User: The target is a Bet v I/Major latex protein domain-containing protein from Pentapetalae.

Target sequence: MPEQMEVDVEVKTSPEKLWDTLTNSVTVFPTAFPELYKTIEVLEGDGKSPGSVRLLTFTDGNPFAVSKEKIEAVDDEKRTVTYSVIDGDLMKFYKTYKCHIYVEPKGEGSLVKWTCDYEKVVDDPNEPVMIKDFAVKTFKDIEEYHLKA

Starting minibinder: MKKILYEFKKGNLSNIIKADGNRYFIKLGKHEVEVKLSEKTVELIIMVLSRRVKYLSKRKSDEELDEYFSKLIKMLKNGGFLDFLFFLMIDLR

Expert: All structures and binding effects here are model predictions, so experiments might show something different.

User: The first round is G79Q/D83N/F86Y. Binder G79 grazes target D124 and N126, D83 hydrogen-bonds to the target's V129 and M130 backbone, and F86 rests on target M130, I131 and F134. Is association predicted to strengthen or weaken?

Expert: It is predicted to strengthen, making this the parent sequence. Y86 adds hydrogen bonds to target Y94 and Y97, N83 adds one to the target's E127 backbone, and Q79 makes little contact. The new bonds probably help, though no swap is isolated.

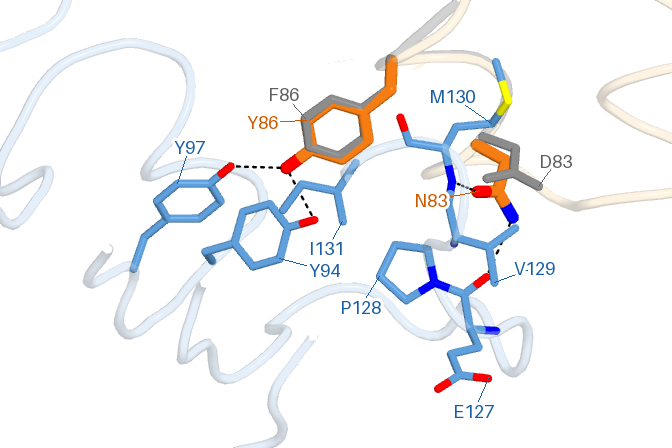
F86Y and D83N near target Y94, Y97 and E127 to I131, with old side chains gray, new ones orange and target residues blue. The close-ups each come from a single predicted structure, whose polar contacts are dashed; the description keeps to bonds found in a majority of the models.

User: Binder F81, in helix 3, touches target F93, V122 and D124. Before I order F81L, is it expected to hurt binding?

Expert: No, it is predicted to help and joins the parent sequence. Leucine keeps target F93, V122 and the backbone bond to D124. Perhaps it fits more easily than a rigid ring.

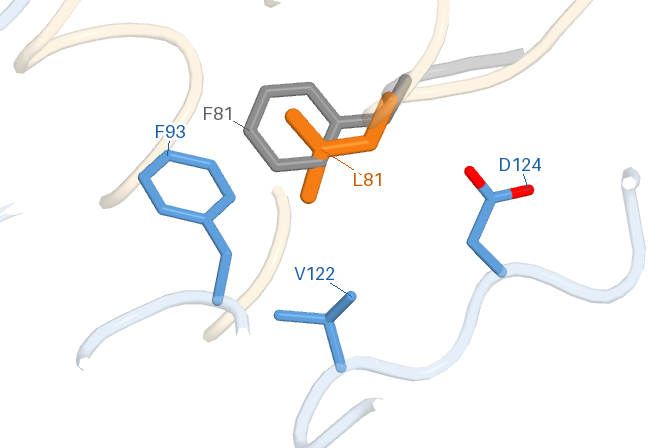
F81L beside target F93, V122 and D124.

User: Next is L37W/F87Y/R93H. Binder F87 touches target M130, while loop residues L37 and R93 have no stable contact. Classify predicted binding as increased, decreased or unchanged.

Expert: Sharply decreased, so the parent stays. Y87 still touches target M130, and W37 and H93 find no lasting partner. Some packing on target F93 and P128 disappears, but the contacts don't explain so large a drop.

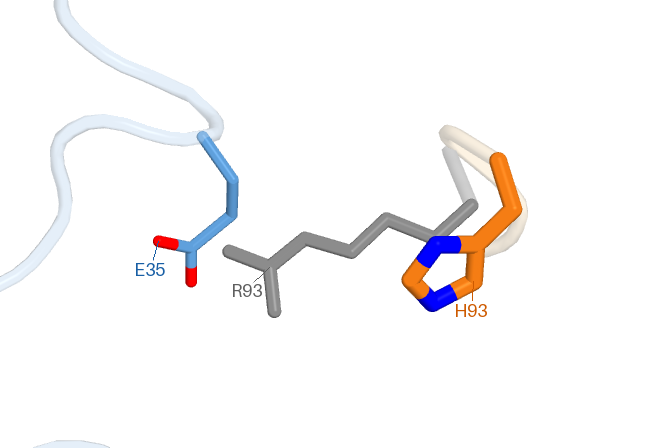
R93H with target E35.

User: In R52T/L85V/L92I, binder R52 bonds to the target's G61 backbone, L85 touches target F64 and F93, and L92 touches target L36 and N62. Is predicted binding better, worse or the same?

Expert: Better, and all three swaps enter the parent sequence. T52 and I92 both settle against target P63, V85 keeps its partners, and binder R51 gains a salt bridge to target D89. Compact branched side chains may suit the surface around that proline.

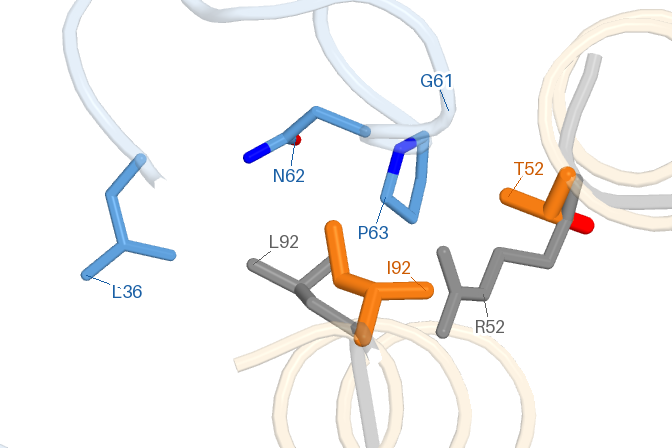
R52T and L92I near target L36, G61, N62 and P63.

User: Binder L44, in helix 1, lies against target K92 and F93. Does L44A weaken or strengthen the modelled association?

Expert: It weakens it and is dropped. Alanine reaches the same residues but probably buries less surface. Binder M47 also loses target F93, and binder R51 loses its salt bridge.

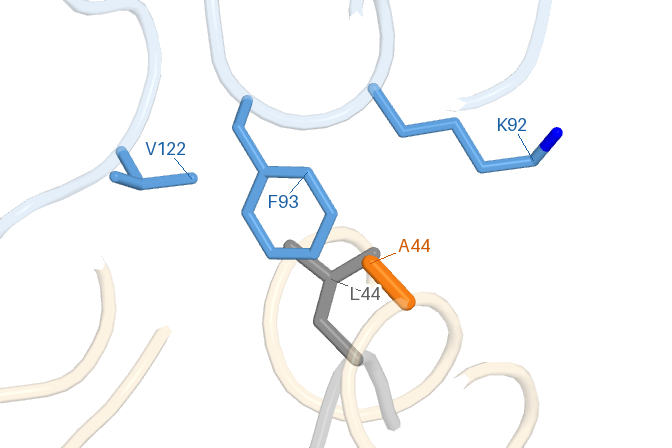
L44A with target K92, F93 and V122.

User: Now R51Y/L82Y/Y86W. Binder R51 contacts target P63 and D89, L82 nestles among target F93, Y94, K120, V122, D124 and P128, and Y86 bonds to target Y94 and Y97. Before ordering, should I expect binding to suffer?

Expert: Yes, predicted binding suffers badly, and the parent stands. Y51 loses the salt bridge and W86 the bond to target Y97, while Y82 gains backbone bonds but loses target P128. Lost polar pairings or crowding could be responsible.

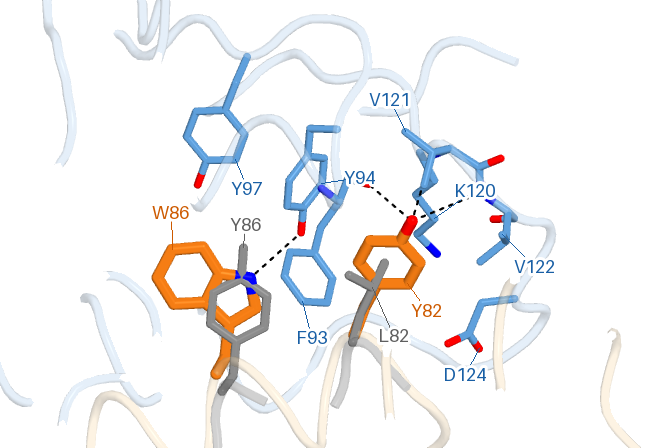
L82Y and Y86W among target F93, Y94, Y97, K120, V122 and D124.

User: Consider N22E/L37W/R93H. Binder N22 and L37 make no lasting contact. In the current parent, R93 lies along target L36, F134 and K137, hydrogen-bonds to T138 and pairs with D141. How would you classify predicted binding?

Expert: Essentially unchanged, so nothing carries forward. H93 trades those contacts for a bond to the target's E35 backbone, while E22 and W37 stay unengaged. The contacts don't show why this trade is tolerated.

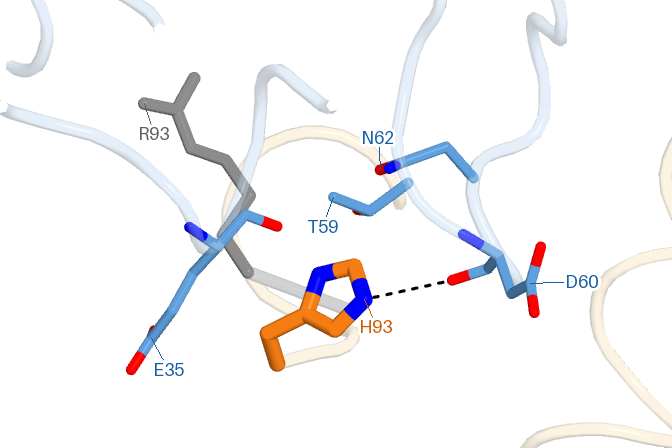
R93H near target E35, T59, D60 and N62, with the old binder laid onto the new pose.

User: For L44Y/L81F/L88I, binder L44 touches target K92 and F93, L81 touches target F93 and V122, and L88 brushes target P63. Is the prediction better, worse or the same?

Expert: Much worse, and the parent is kept. Y44 adds target V122 and a bond to the K92 backbone, F81 keeps the same partners, and I88 meets target P63. Two rings may crowd target F93, consistent with the earlier preference for binder L81.

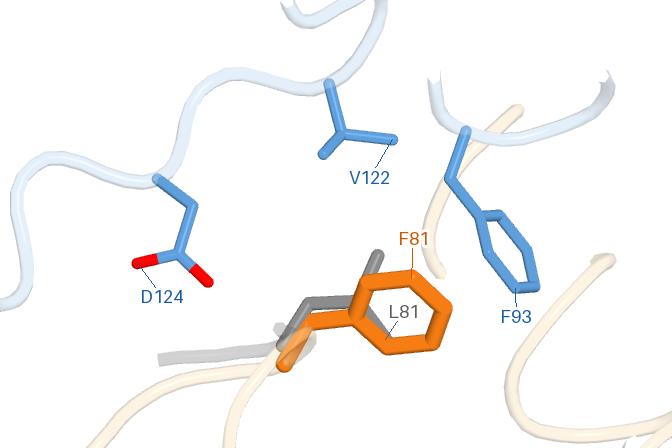
L81F against target F93, V122 and D124.

User: This round is T41D/R51Y/R93Q. Binder T41 skims target D123, while R51 and R93 form salt bridges with target D89 and D141. Does the computed association weaken or strengthen?

Expert: It weakens greatly, and the swaps are discarded. The variant has no reliable modelled placement, so its contacts are unknown. Removing two arginines and adding an acid near target D123 plausibly sits badly with these acidic patches.

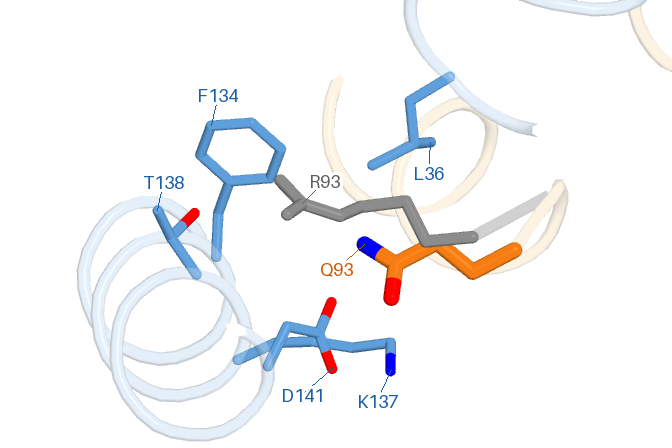
R93Q near target L36, F134, K137, T138 and D141, with the variant laid onto the parent's pose.

User: Binder G80, in a loop, only grazes target D124 and N126. Before G80D goes on the order sheet, does it hurt?

Expert: No, it is predicted to be about neutral, and the parent stays. D80 leans on target N126 but approaches the like-charged D124, effects that may cancel.

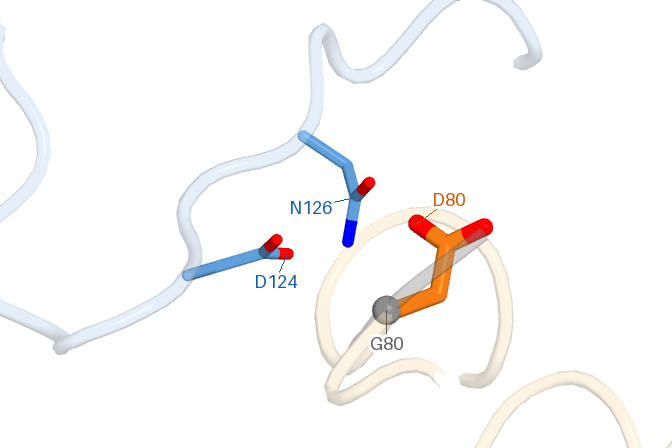
G80D beside target D124 and N126.

User: Take Y55L/L82S/R93A. Binder Y55 touches target G61, L82 fills the pocket by target Y94 and V122, and R93 reaches target T138 and D141. Is predicted binding increased, decreased or unchanged?

Expert: Greatly decreased, so none is kept. L55 still touches target G61, but A93 retains only target L36. S82 hydrogen-bonds to target Y94 and D124 while losing its packing. The emptied pocket is a likely contributor.

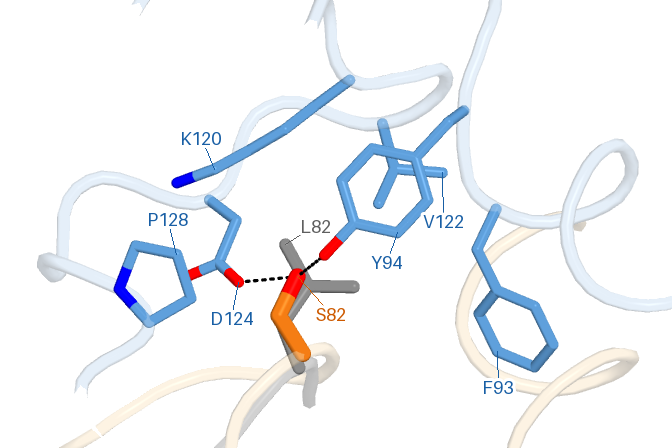
L82S among target F93, Y94, K120, V122, D124 and P128.

User: What about R93K alone, changing the binder arginine that spans target L36, F134, K137, T138 and D141? Better, worse or the same?

Expert: Predicted binding is worse, and the parent keeps arginine. Lysine turns to pair with target E35 instead, so positive charge alone seems insufficient. Arginine's broader contacts may matter, although the histidine variant with N22E/L37W loses them without a clear cost.

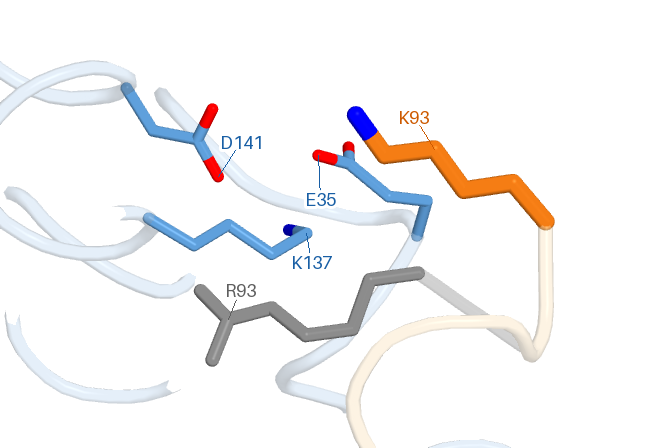
R93K with target E35, K137 and D141, the old binder laid onto the new pose.

User: In Q79E/L88R/R93K, binder Q79 has a backbone bond to target N126, L88 brushes target P63, and R93 again pairs with target D141. Is association expected to weaken or strengthen?

Expert: It is expected to weaken, leaving the parent in place. R88 gains a bond to the target's G61 backbone, but E79 loses its bond and K93 has no stable partner. R93K alone could account for the decline.

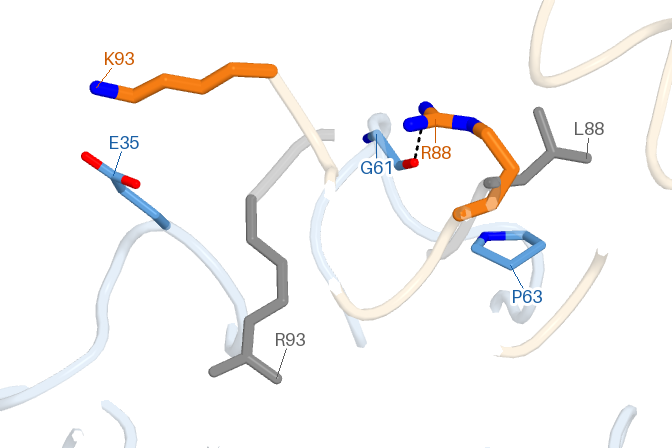
R93K and L88R with target E35, G61 and P63, the old binder laid onto the new pose.

User: Then T41N/Y55K/L82R. Binder T41 skims target D123, Y55 touches target G61, and L82 occupies its pocket. Before I order it, does binding suffer?

Expert: No, the predicted effect is roughly neutral, and the parent remains. N41 bonds to the target's D123 backbone, and K55 keeps target G61. R82 preserves most pocket packing and pairs with target E3 and D124, though close to the positive K120. Its long stem probably stands in for leucine.

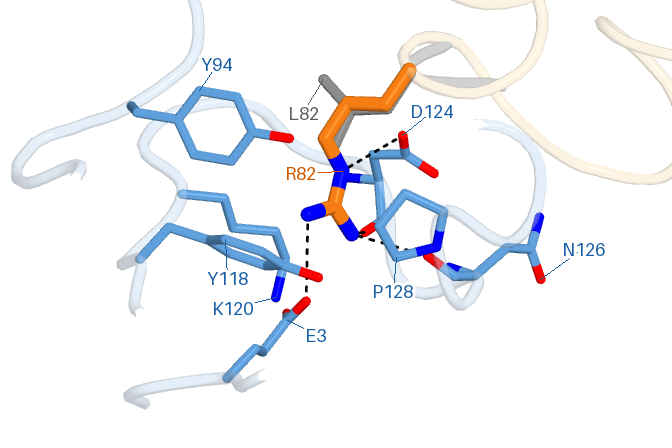
L82R among target E3, Y94, K120, D124, N126 and P128.

User: Binder F87, in helix 3, rests on target M130. Classify the predicted effect of F87Y.

Expert: About unchanged, so it isn't adopted. The ring keeps target M130, and the hydroxyl apparently adds nothing.

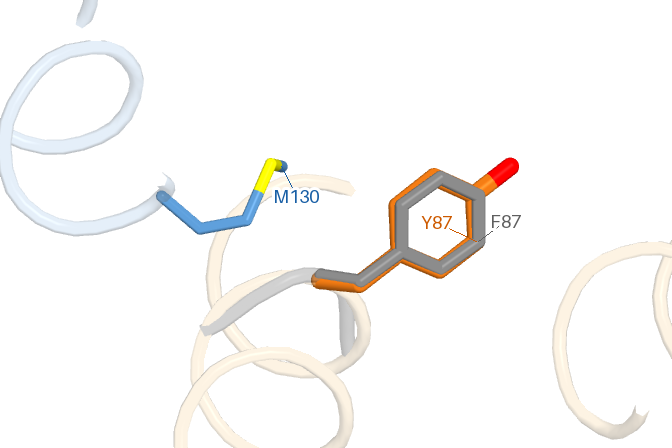
F87Y against target M130.

User: Which design is best overall, and what does this target want?

Expert: The best carries R52T/G79Q/F81L/D83N/L85V/F86Y/L92I. It has a confidently modelled interface and is predicted to bind far better than the start.

Final sequence: MKKILYEFKKGNLSNIIKADGNRYFIKLGKHEVEVKLSEKTVELIIMVLSRTVKYLSKRKSDEELDEYFSKLIKMLKNQGLLNFVYFLMIDIR

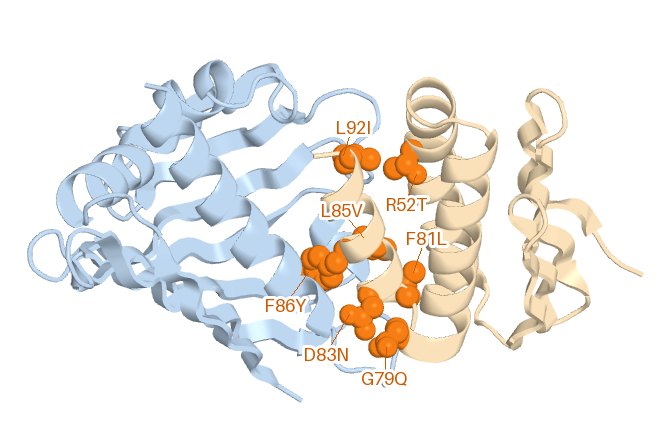
The final complex, with the target pale blue, the binder pale orange and side chains differing from the start as orange spheres.

The predictions favor a largely hydrophobic face built from binder helices 1 and 3. Single swaps support leucine at binder 44 and 81, both against target F93, and arginine over lysine at 93, near target D141.

Evidence from combined swaps is less certain. It favors binder Y86 bonding to target Y94 and Y97, N83 meeting the target's E127 to M130 backbone, and compact T52, V85 and I92 around target P63 and F64. It also favors keeping binder R51 near target D89 and a pocket-filling residue at 82, where leucine serves and arginine appears tolerated. Binder M89 and I90 cover target F134 but are never varied.

The predictions argue against alanine at binder 44, phenylalanine at 81 and lysine at 93. More tentatively, they disfavor tyrosine at 44, 51 or 82, serine at 82, tryptophan at 86, and an acid at 41 beside target D123.